The target was a DNA-binding protein from an unclassified Blautia.

Target sequence: MSILQRTKGNNLDSDKILLSVKEASELTGISERKLRDLMNESNFKVQIGRRTMIHRKKFERWIDQHTCIF

Starting nanobody, numbered sequentially along its chain: QVQLVESGGGLVQAGGSLRLSCAASGRTDGTIAMGWFRQAPGKERESVAAILASGSGTHYADSVKGRFTISRDNSKNTVYLQMNSLKPEDTAVYYCAALGIGDYSPGSLELYWGQGTQVTVSS

All structures and binding effects described here came from computational prediction, and none should be taken as an experimental result.

The first mutant, I101N+G102R in CDR3, underperformed the starting design in silico. The binder's I101 had rested against target K34 and L38, while G102 only grazed K34. The mutant could not be placed reliably on the target. Losing a hydrophobic contact or bringing a positive charge near a lysine could each have hurt, but the two were not separated.

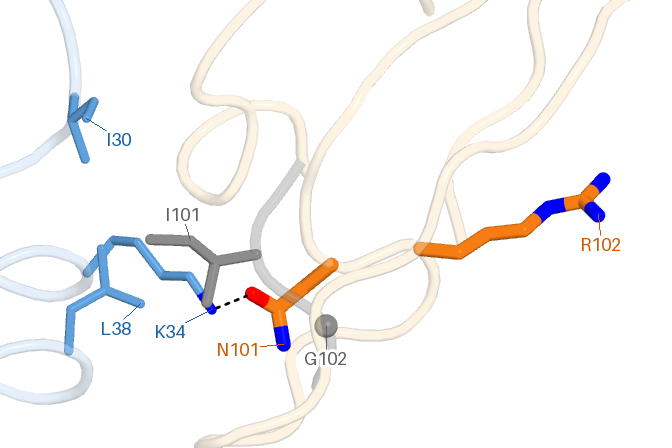
I101N+G102R is shown near target I30, K34 and L38, with old side chains in gray, new ones in orange and target residues in blue. Throughout, dashed lines are the polar contacts of just the one model drawn; the text counts only contacts that most of the models share.

G57L in CDR2 was predicted to be damaging. The glycine had lain at the edge of target I3 and T7, whereas leucine leaned on target Q5 and R6. These polar neighbors may have offered little reward for a bulky hydrocarbon, and the starting design remained the baseline.

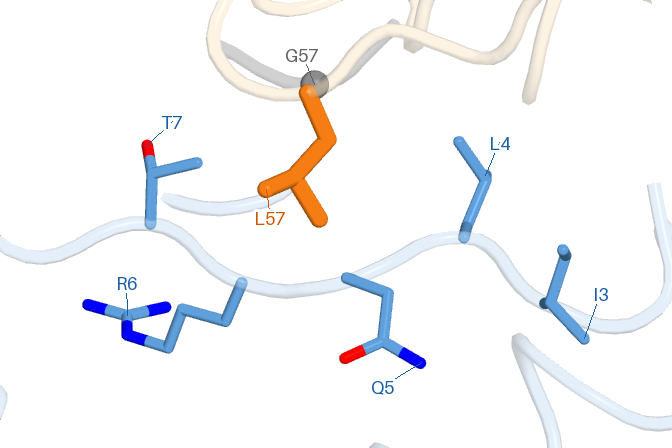
G57L is shown with target I3, L4, Q5, R6 and T7.

A50T+L109G underperformed by a wide margin in silico. In the binder, A50 of CDR2 had touched target F70, and L109 of CDR3 had covered target W62 and H66. No dependable complex emerged for the mutant. Threonine may have crowded F70, or glycine may have left the other two rings exposed.

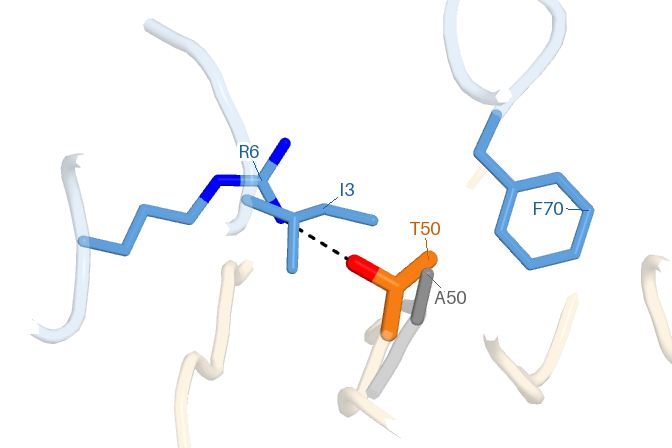
A50T is shown with target I3, R6 and F70.

T58Y+G107S was predicted to be advantageous and became the baseline. In CDR2, T58 had only skimmed target I3 and R6, but Y58 formed a backbone-to-backbone hydrogen bond with I3. In CDR3, S107 kept the glycine's backbone hydrogen bond to target E41 and added a side-chain one, a natural pairing of hydroxyl and carboxylate. Either mutation, or both, could have supplied the gain.

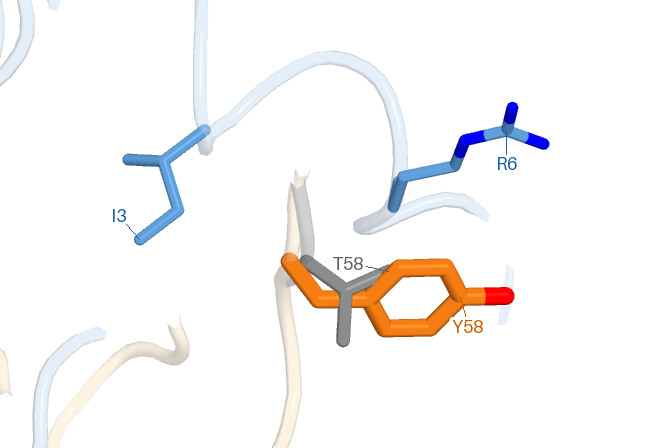
T58Y is shown with target I3 and R6.

Y58V underperformed the new baseline in silico. The backbone hydrogen bond to target I3 disappeared, leaving valine in faint contact with target I3 and Q5. Like the original threonine, valine is short and branched near the backbone, so tyrosine may have positioned this part of CDR2 better than either. Y58 stayed.

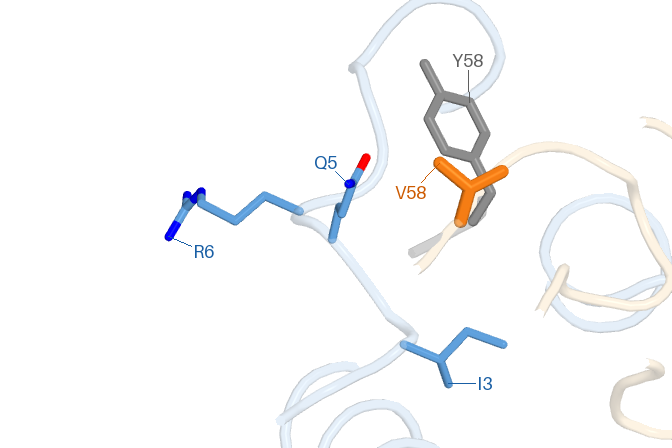
Y58V is shown with target I3, Q5 and R6.

The prediction for A53L, also in CDR2, was that it would be damaging. Alanine had sat against target G29, while leucine hardly reached target T28. The binder's S56 also lost its hydrogen bond to the backbone of target L27, and several hydrophobic contacts shifted. The larger side chain probably kept CDR2 from settling against this turn of the target.

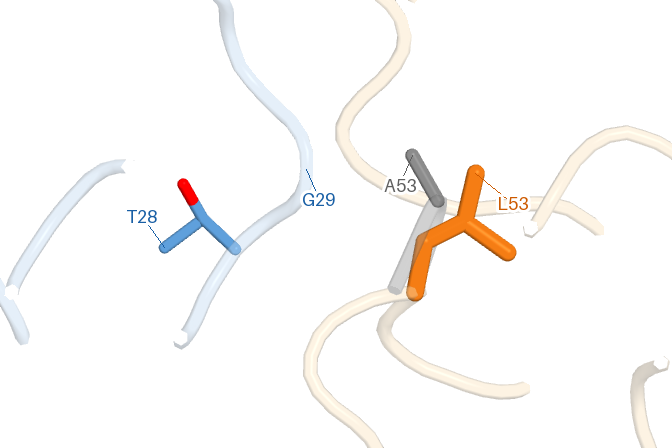
A53L is shown with target T28 and G29.

At the same position, A53G outperformed the baseline in silico and was carried forward. The alanine's contact with target G29 gave way to a backbone-to-backbone hydrogen bond with target T28, although the binder's D29 lost a backbone hydrogen bond to target S31. The order of glycine, alanine and leucine suggested that less bulk let the two main chains approach more closely.

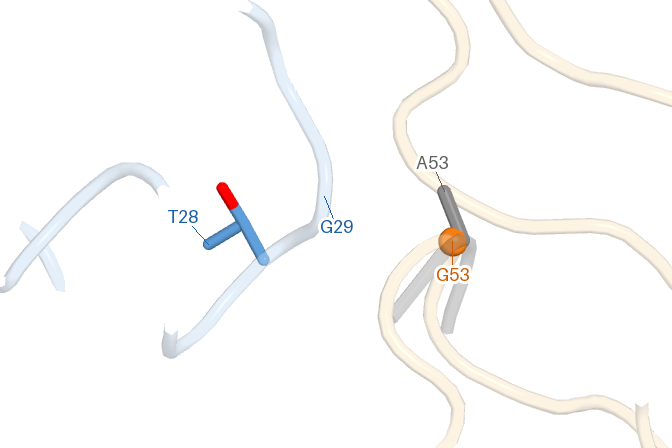
A53G is shown with target T28 and G29.

G57L, tried again on this baseline, was predicted to be severely damaging. Glycine's light touch on target I3 was replaced by leucine lying against target R6. Despite some new contacts elsewhere, the binder lost the bond from G53 to target T28 and the contact of L52 with target I3. Leucine apparently disturbed the loop, which now had the G53 bond to lose.

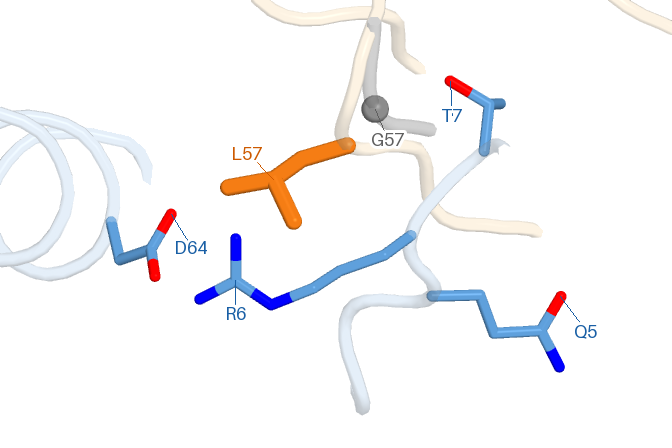
G57L is shown with target Q5, R6, T7 and D64, with the old binder overlaid on the new pose.

S54R in CDR2 underperformed in silico and was dropped. Serine had hydrogen-bonded to the backbone of target L27 and, through its own backbone, to that of target T28. Arginine instead bonded to the backbone of target E26 and stretched along L27, T28 and G29, while the binder's G53 lost its bond to T28. The broader contact seemingly did not make up for the close hydrogen bonding.

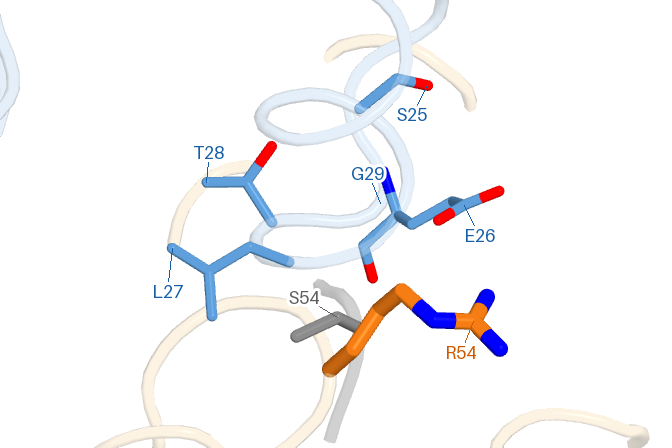
S54R is shown with target S25, E26, L27, T28 and G29.

G35N+Y58R was predicted to be highly damaging. The binder's G35, in CDR1, had just brushed target F70, and Y58 had held the backbone of target I3. The mutant's position on the target was too uncertain to interpret. Crowding near F70 and charge repulsion near target R6 were both plausible, though neither was tested alone.

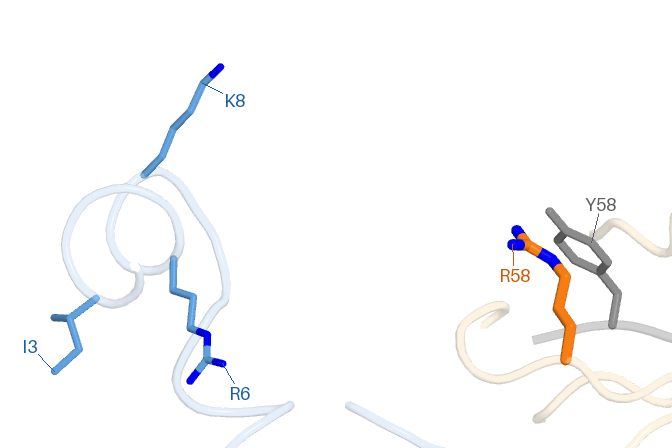
Y58R is shown with target I3, R6 and K8.

The CDR3 mutant L99S+S107T underperformed in silico. L99 had nestled against target T67 and F70, whereas serine hydrogen-bonded to the backbone of target H66. T107 gave up the serine's bond to target E41 and only skirted H66. Farther away, the binder's D29 lost its hold on target S31, suggesting that the pair had shifted the whole binder.

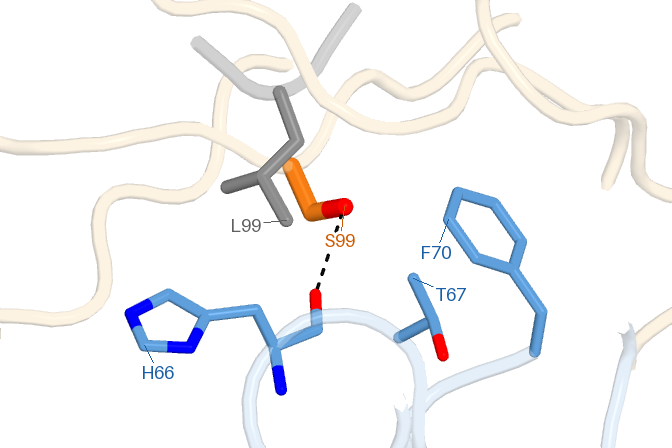
L99S is shown with target H66, T67 and F70.

S54T fell far below the baseline in silico. Threonine kept the hydrogen bond to the backbone of target L27 but lost the serine's backbone bond to target T28. The binder's S56 and Y58 also lost their bonds to target L27 and I3, respectively. Together with the arginine result, this implied a site so tight that even an extra methyl group could unsettle CDR2.

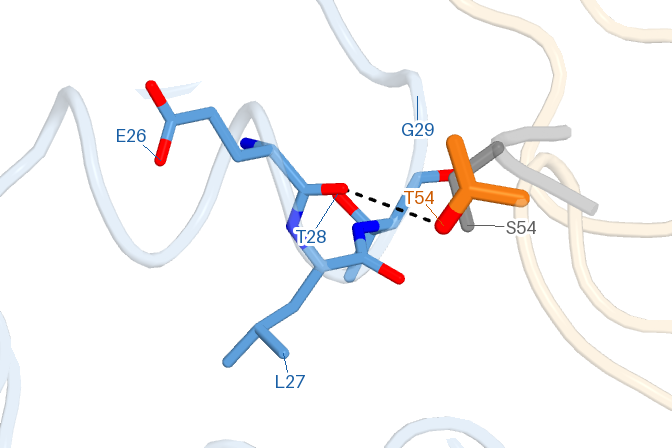
S54T is shown with target E26, L27, T28 and G29.

A33G in CDR1 was predicted to be very damaging. The alanine's methyl group had met the ring of target F70, and without it no trustworthy binding arrangement was found. That methyl may have filled a small space beside the ring, or glycine may have made the loop too flexible.

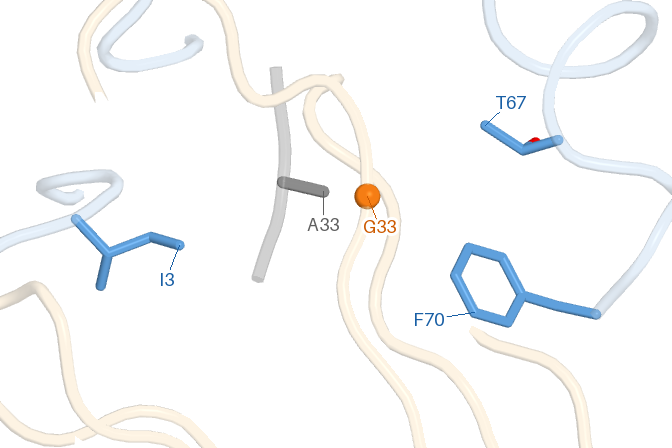
A33G is shown with target I3, T67 and F70.

L109P in CDR3 outperformed the baseline in silico and replaced it. Proline lay against target W62 and H66, as leucine had. The binder gained contacts from L52 to target L4 and from L99 to H66, but lost others, including the bond from Y58 to target I3. The contacts alone did not explain the gain. Proline may have stiffened the loop while still covering the rings, which the earlier glycine could not have done.

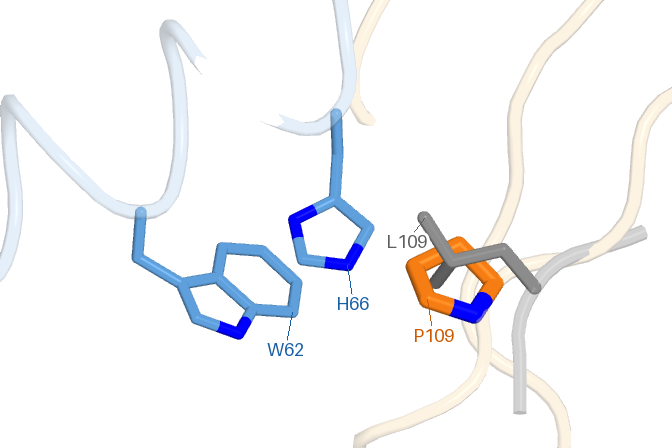
L109P is shown with target W62 and H66.

For I101F, the predicted effect was damaging. In this baseline, isoleucine touched target I30 and made a backbone hydrogen bond to target K34. Phenylalanine rested on K34 and L38 instead, and the binder's D29 lost contacts with target S31 and K34. The ring was probably too bulky to sit where isoleucine had, so I101 was retained.

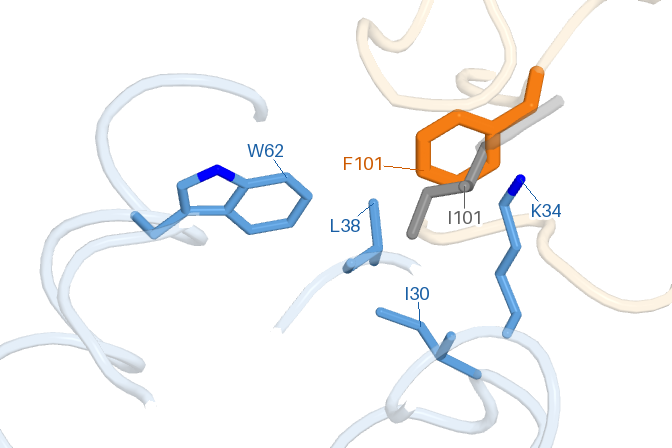
I101F is shown with target I30, K34, L38 and W62.

H59M in CDR2 was predicted to be tolerated, with essentially no change, and was not adopted. Histidine had hydrogen-bonded to the backbone of target F70, while methionine made nonpolar contact with target I3 and F70. One kind of interaction appeared to compensate for the other.

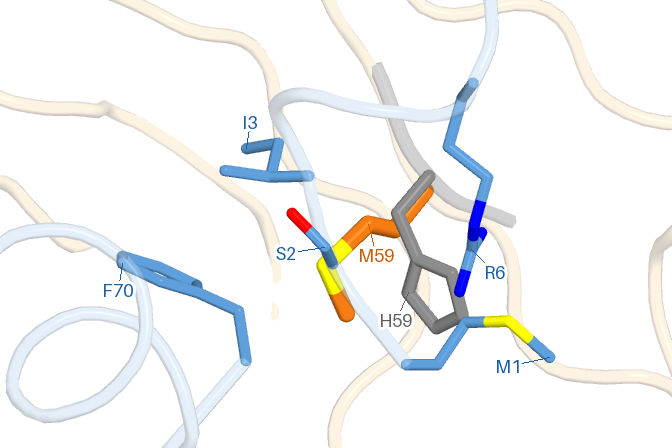
H59M is shown with target M1, S2, I3, R6 and F70.

L52I in CDR2 underperformed in silico. Leucine had fitted against target I3 and L4, but isoleucine met target T67 instead. The binder also lost the salt bridge from D29 to target R33, the contact of I32 with target I30 and the bond from G53 to target T28. Since the two side chains are isomers, the position of the branch probably mattered.

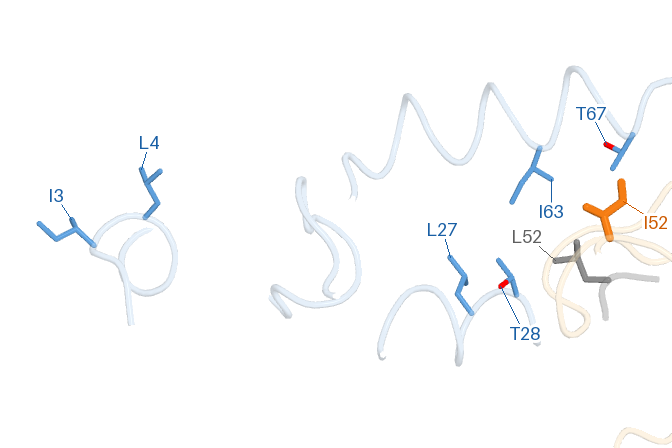
L52I is shown with target I3, L4, L27, T28, I63 and T67.

The best design overall carried A53G+T58Y+G107S+L109P. It far outperformed the starting nanobody in silico, and its interface was predicted with confidence.

Final sequence: QVQLVESGGGLVQAGGSLRLSCAASGRTDGTIAMGWFRQAPGKERESVAAILGSGSGYHYADSVKGRFTISRDNSKNTVYLQMNSLKPEDTAVYYCAALGIGDYSPSSPELYWGQGTQVTVSS

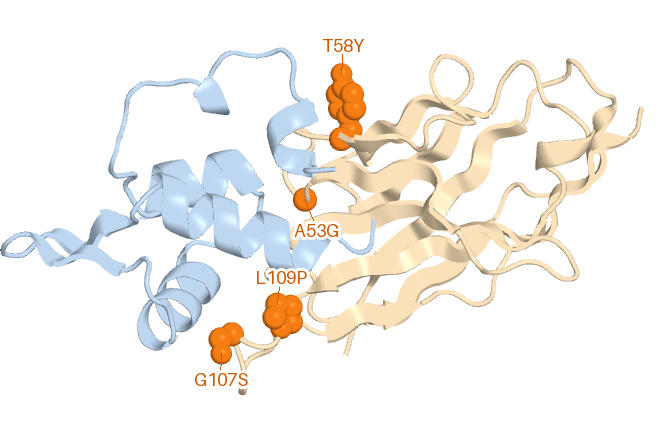
The final complex is shown with the target in pale blue, the binder in pale orange and the side chains that differ from the start as orange spheres.

The predictions favored a binder that enclosed the target's terminal F70 in a nonpolar cradle of A33, F37, A50 and L99, with S47 and H59 hydrogen-bonding to its backbone. Methionine served about as well at binder position 59. The other hydrophobic patches suited compact aliphatic side chains: binder L52 on target I3 and L4, I32 on I30 and W62, I101 on I30, and P109 on W62 and H66.

Against target L27 and T28, the predictions favored small CDR2 residues, with G53, S54 and S56 hydrogen-bonding to the target's backbone. Nearby, binder position 57 did best as glycine and position 58 as tyrosine, which ended up against target R6. The target's charged helix was matched by complementary partners: binder D29 for R33, D103 for K34 and S107 for E41. Of these, D29 and D103 were never varied, and S107 was never tested alone.

The predictions argued against added bulk at binder positions 53, 54, 57 and 101, branching near the backbone at 52 and 58, and removal of the methyl group at 33. Above all, they favored side chains that let CDR2 lie close to the target's backbone while keeping its aromatic rings covered.